# Design review: a nanobody against a Streptomyces NlpC/P60 domain-containing protein

The starting design is a nanobody that lays its CDR2 and CDR3 across strands and neighbouring loops of the target, an NlpC/P60 domain-containing protein from Streptomyces.

Target sequence: MAHGRLGVPVIPLTDRRPAVIQQLHPGDLVFFRTRELPGKRIGHIGVYLGLDTADHPRFISSRKNAGGPTMGDKGGTSRLDGDGYYAQGLRGARRL

Starting design: QVQLVESGGGLVQPGGSLRLSCAASGSTIRFDLMGWYRQAPGEQRESVASMLEGGATVYADSVKGRFTISRDNAKNTVALQMNSLKPEDTAVYYCHAVSYRDDEFSSYWGQGTQVTVSS

The predicted pose of the binder on its target:
Amino acid sequence: MAHGRLGVPVIPLTDRRPAVIQQLHPGDLVFFRTRELPGKRIGHIGVYLGLDTADHPRFISSRKNAGGPTMGDKGGTSRLDGDGYYAQGLRGARRL
Amino acid sequence: QVQLVESGGGLVQPGGSLRLSCAASGSTIRFDLMGWYRQAPGEQRESVASMLEGGATVYADSVKGRFTISRDNAKNTVALQMNSLKPEDTAVYYCHAVSYRDDEFSSYWGQGTQVTVSS
Repeated sequence: MAHGRLGVPVIPLTDRRPAVIQQLHPGDLVFFRTRELPGKRIGHIGVYLGLDTADHPRFISSRKNAGGPTMGDKGGTSRLDGDGYYAQGLRGARRL
Repeated sequence: QVQLVESGGGLVQPGGSLRLSCAASGSTIRFDLMGWYRQAPGEQRESVASMLEGGATVYADSVKGRFTISRDNAKNTVALQMNSLKPEDTAVYYCHAVSYRDDEFSSYWGQGTQVTVSS
């Protein structure tokens, strides 16, 4: 059984939203704080998809409980840069 | 303790199909992400397909439309259906899983299964 570190850090885990995210590449894991977990503790994981045609950074994620996969944040937005619930909770990223 | 075991690799002609399977044993851990990576001789390991808990999927551009990742919750397995195989798909394929529990990320890798596409 091989058990190792989760890739390499692209954005080290932090206790506030990172100001700079252009180092992300499609396929990077992005990590989000949720209201149930204080500080930089991670409650949700997504995958960075890259920039859309309007140069907005996008991600995809899935809810754990019901409804199946959802694209990004509440209301269907998948922008990593903005005022969505998950976007505000971004706390780190790692490249596998 | 968690163990990932791949199966389903082998030799196939171009245009053929294979189905890889990966079973997670020794735990009831729910993984936040499961996926497949591959590594050909002389190349870096690359992501092939990933599935988040809840079913969202991401594929490498080189395999979109040909490969399908799926999960069987009853058997606690993840599978990769590989259709329209090409010689450039030849590689060792690795199962990978990620969990986040108790403020720690854990990453698990299988031992790999060889896929060879050759005429």

Numbering runs sequentially along each chain, without an antibody scheme. In CDR2, L52, A56 and V58 cover target V47 and I60 to S62, while D32 of CDR1 rests on target I45. In CDR3, Y100 meets target I42, D103 forms a salt bridge with target R41, and F105 sits among target L6, L13, F31 and I42.

All structures and binding effects here are computational predictions, not measurements. Each mutant is compared with its parent, the best design so far, and its mutations carry forward only if it improves on that parent.

## D32->S and A56->L

The binder takes D32->S and A56->L, and predicted binding suffers. In the parent, D32 touches target I45, while A56 lies against target I60 and S61 with a backbone hydrogen bond to S62. Leucine may be too bulky there, but the mutant has no reliable placement to confirm this.

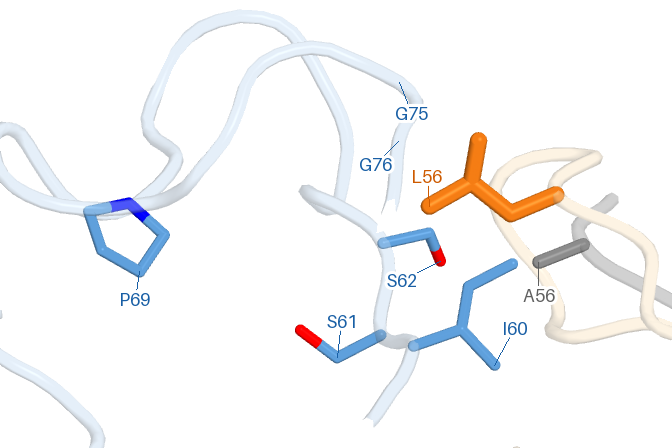
A56->L near target I60, S61 and S62, with the old side chain gray, the new one orange and target residues blue. Here and below, any dashes link polar atoms that lie close in one sampled model; some don't hold up in repeat predictions, and the text doesn't count them.

## L33->I and E53->D

Computed for L33->I and E53->D: tighter binding. In CDR1, L33 only grazes target L29 and V47, whereas isoleucine settles against target I45, perhaps because it branches closer to the backbone. D53 gains a faint contact with target S62, and binder V98 leaves target L6. This mutant becomes the parent.

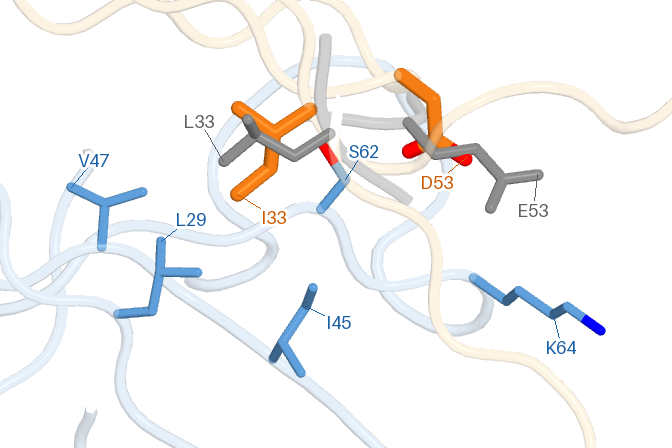
L33->I and E53->D with target L29, I45, V47 and S62.

## G54->D and G55->R

G54->D with G55->R is predicted to weaken binding sharply. Both CDR2 glycines skim target S62, and their replacement leaves no dependable bound structure. The turn may lack room for charged side chains or need glycine's flexibility.

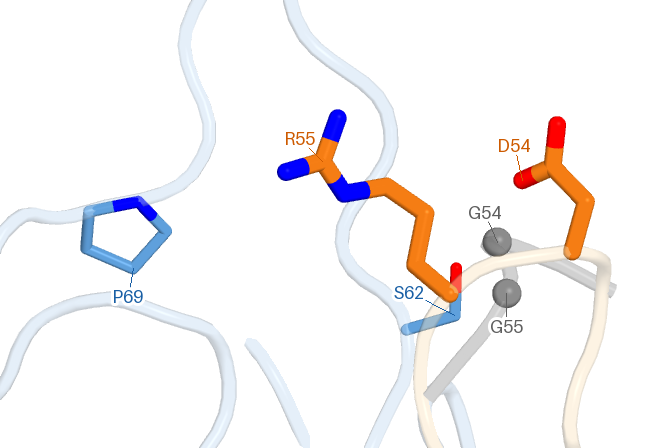
G54->D and G55->R beside target S62 and P69.

## D32->Y and F105->M

With D32->Y and F105->M, what follows is a large predicted loss. Parent F105 lies against target L6, F31 and R94, and D32 against target I45. Losing one ring or crowding in another could be responsible, but the mutant's position is too uncertain to tell.

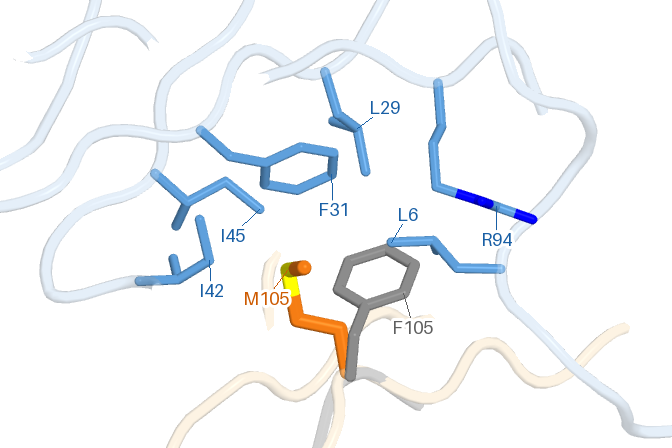
F105->M among target L6, L29, F31 and R94.

## F105->S and S106->G

Computed for F105->S and S106->G: much weaker binding. No credible complex emerges. S106 only brushes target L6, so the likelier cause is that a small, polar serine cannot replace phenylalanine against target L6 and F31.

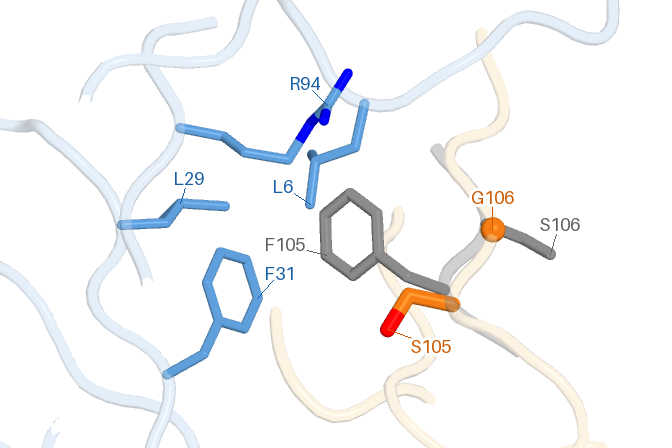
F105->S and S106->G near target L6, F31 and R94.

## G54->P and Y100->V

G54->P with Y100->V leaves predicted binding about unchanged. Marginal contacts firm up, with proline against target S62 and valine against target I42 and I45. Binder I33 and L52 also gain packing. The contacts do not explain the lack of benefit, and the parent stays.

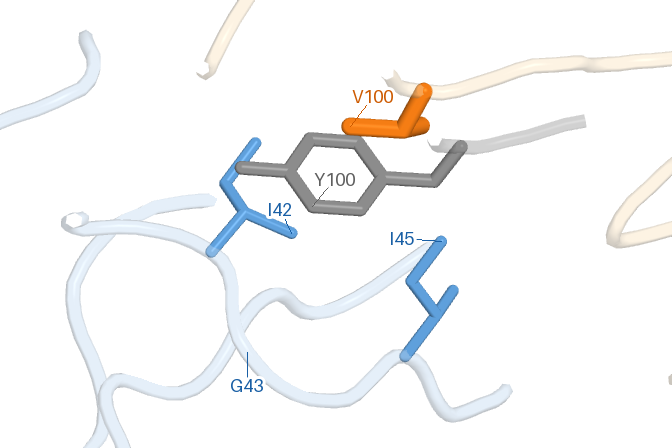
Y100->V beside target I42, G43 and I45.

## Y100->D and S106->D

The binder receives Y100->D and S106->D, and modelled binding falls steeply. The parent residues lightly touch target I42, G43 and L6, while the mutant cannot be placed with confidence. Carboxylates may be costly to bury beside these nonpolar residues.

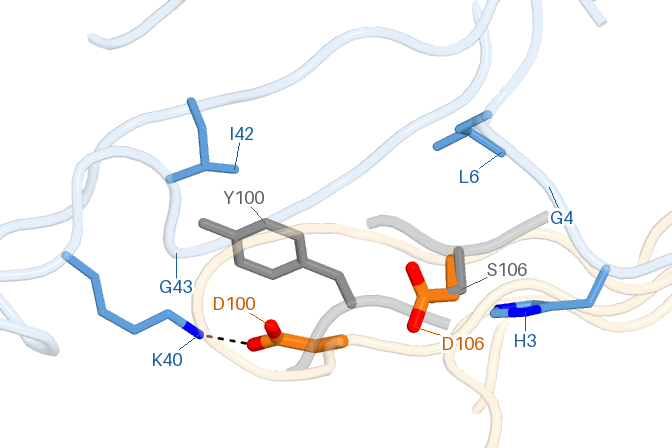
Y100->D and S106->D with target L6, I42 and G43.

## V58->Y and E104->R

Computed for V58->Y and E104->R: much tighter binding. Tyrosine keeps valine's contacts with target V47 and L49 and reaches on to P26 and G27, a broader footprint that plausibly explains the gain. Binder position 104 has no stable contact before or after, though its charge reversal may contribute. Framework R45 now lies near the like-charged target R5. Both mutations carry forward.

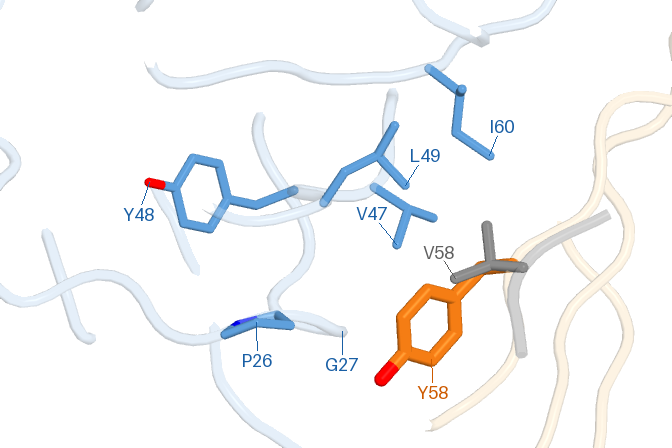
V58->Y against target P26, G27, V47 and L49.

## I29->F and H96->M

I29->F with H96->M strengthens predicted binding. Binder position 29, in CDR1, makes no lasting contact either way. In CDR3, methionine rests on target L96 as histidine does, and may suit that nonpolar partner better, though the contacts do not settle the cause. This mutant is the new parent.

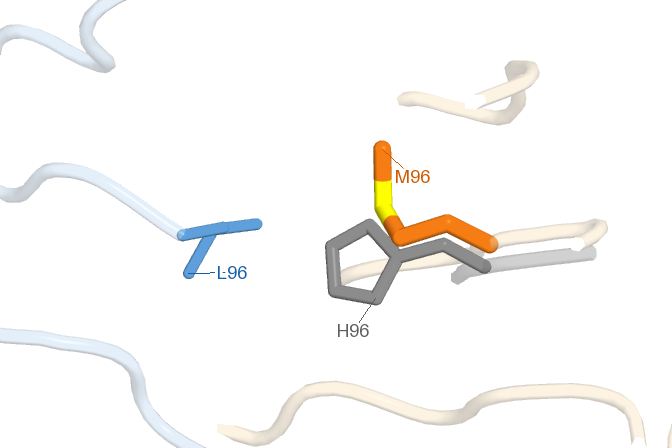
H96->M beside target L96.

## F29->I and Y58->V

After the reversions F29->I and Y58->V, predicted binding is impaired. Valine keeps target V47 and L49 but gives up P26 and G27, while binder position 29 stays uninvolved. This supports a role for tyrosine's reach, although binder Y100 and F105 also lose some packing.

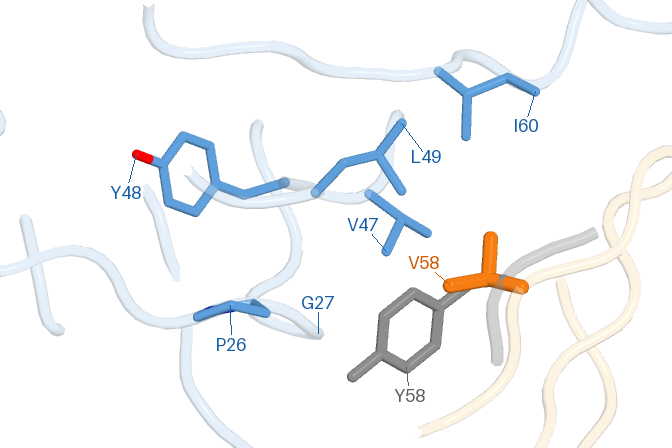
Y58->V with target P26, G27, V47 and L49.

## L52->M and S106->Y

Computed for L52->M and S106->Y: weaker binding. Methionine retains leucine's contacts with target I60 and S61, and tyrosine reaches target G4. However, binder Y100 loses target F31, and F105 loses target L29 and R94, which may outweigh new CDR2 hydrogen bonds to target S62.

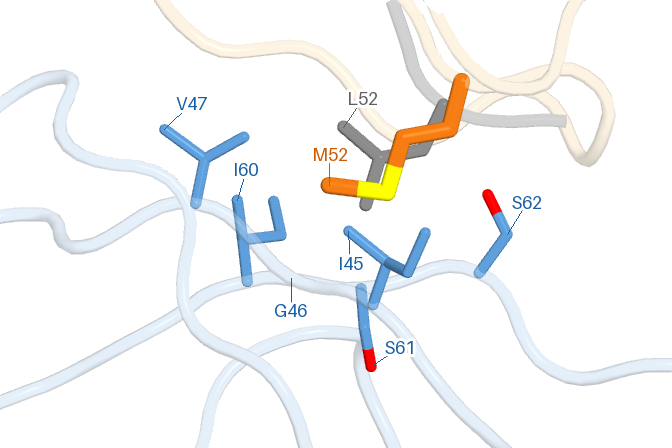
L52->M near target I60, S61 and S62.

## S106->G and S107->P

S106->G with S107->P makes little difference to modelled binding. Glycine grazes target L6 just as serine does. Proline trades a hydrogen bond to the target R5 backbone for packing against target L6 and L96. Gains and losses along CDR3 appear to cancel, and the parent is kept.

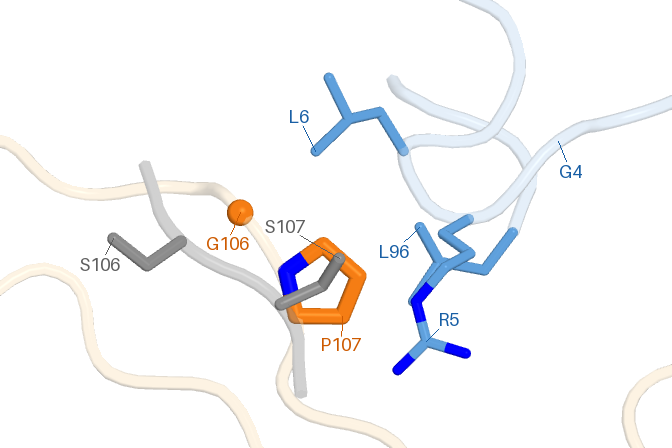
S106->G and S107->P with target R5, L6 and L96.

## D32->R and Y100->R

The binder is changed by D32->R and Y100->R, and expected affinity drops. R32 nearly lets go of target I45. R100 contacts target G43 and hydrogen-bonds to its backbone, but gives up the tyrosine's hold on target F31, I42 and I45. Charged side chains seem a poor match for that hydrophobic surface.

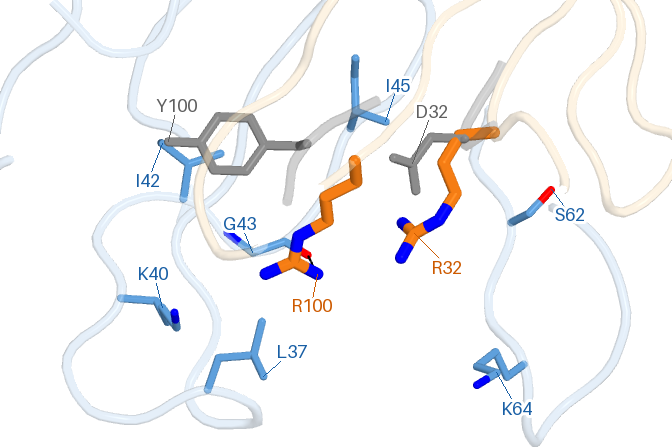
D32->R and Y100->R near target I42, G43 and I45.

## D32->S and F105->I

Computed for D32->S and F105->I: essentially unaltered binding. Serine loosens the contact with target I45. Isoleucine covers target F31 and I42, where phenylalanine spans L6, L29, F31, R94 and L96. New hydrogen bonds from binder Y100 and D103 to the target backbone may compensate. Neither mutation is kept.

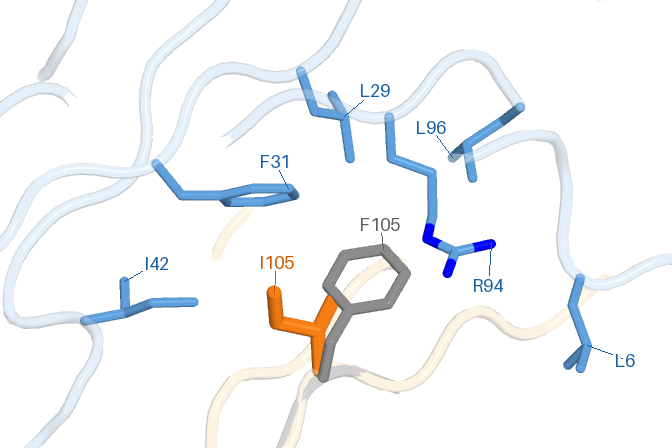
F105->I among target L6, L29, F31 and I42.

## I33->L and D103->E

I33->L with D103->E weakens predicted binding. Glutamate engages target K40 and the R41 backbone, a loop that aspartate only skims. Leucine, however, loses target I45, and binder Y100 slips off target F31 and I45. The lost hydrophobic packing probably matters more.

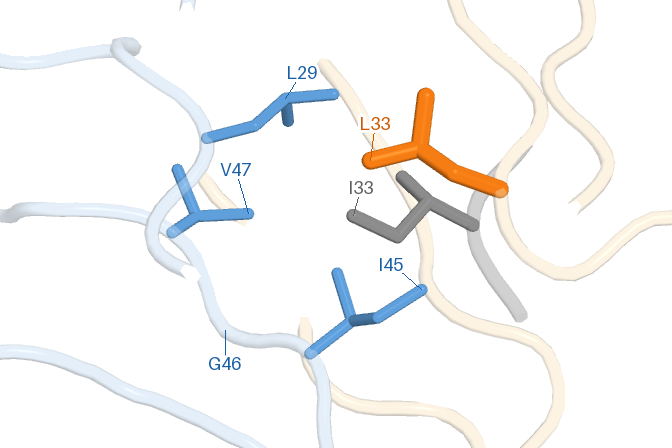
I33->L beside target L29, I45 and V47.

## D32->I and S106->W

With D32->I and S106->W comes a decline in computed binding. Isoleucine keeps the contact with target I45, and tryptophan reaches target H3. Meanwhile binder L52, V98 and Y100 lose target I60, L29 and F31 respectively, suggesting that the added bulk unsettles packing on the strands.

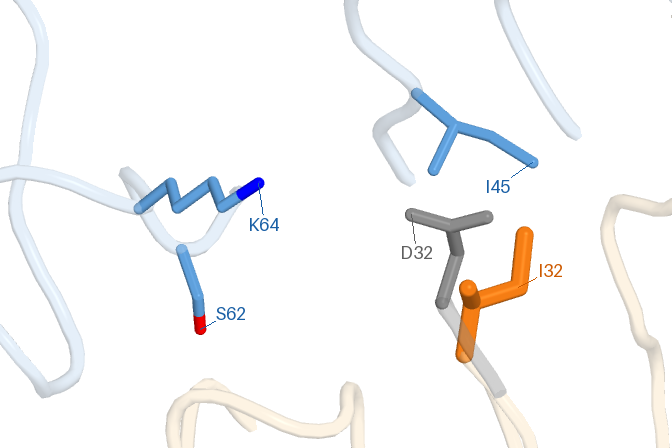
D32->I near target I45, S62 and K64.

## D103->Y and Y108->G

Computed for D103->Y and Y108->G: far weaker binding. Y103 meets target L37 instead of skimming R41 and I42, and glycine forfeits Y108's contact with target H3. The binder shifts, and V98 and Y100 come off target L29, F31 and I45, a likely source of the loss.

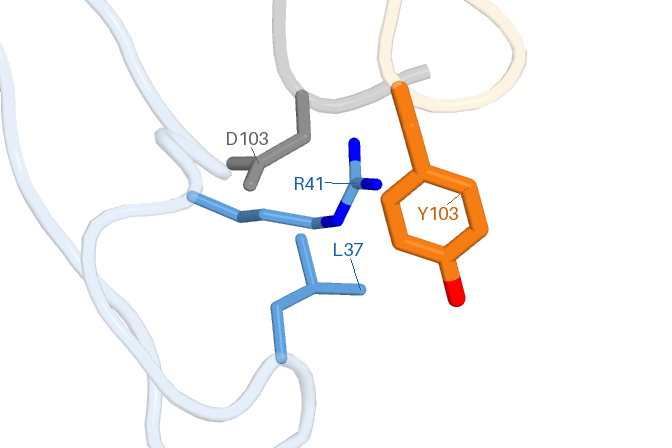
D103->Y near target L37 and R41, with the old binder overlaid on the new pose.

## The resulting design

The best design carries I29->F, L33->I, E53->D, V58->Y, H96->M and E104->R. It is predicted to bind far better than the start, with moderate confidence in the modelled interface.

Final sequence: QVQLVESGGGLVQPGGSLRLSCAASGSTFRFDIMGWYRQAPGEQRESVASMLDGGATYYADSVKGRFTISRDNAKNTVALQMNSLKPEDTAVYYCMAVSYRDDRFSSYWGQGTQVTVSS

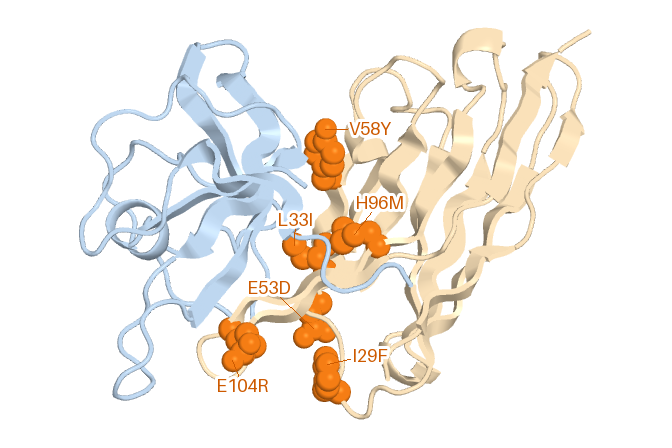
The whole final complex, with the target pale blue, the binder pale orange and side chains that differ from the start as orange spheres.

## What this target wants

The predictions favor broad hydrophobic coverage of the target's strands, though paired mutations make each residue's role an inference. They favor binder isoleucine at 33 against target I45, tyrosine at 58 across target P26, G27, V47 and L49, and possibly methionine at 96 against target L96. Binder Y100 and F105 cover the patch around target F31. Valine at 100 and isoleucine at 105 are each tolerated in their pairings, so a ring appears optional, although the mutant with methionine at 105 fares badly.

The predictions disfavor mutants with charge at binder position 100, serine at 105, bulky aromatics at 106, leucine at 56, charged residues at 54 and 55, or tyrosine at 103 with glycine at 108. New contacts on the target's outer loops generally do not repay packing lost on its strands.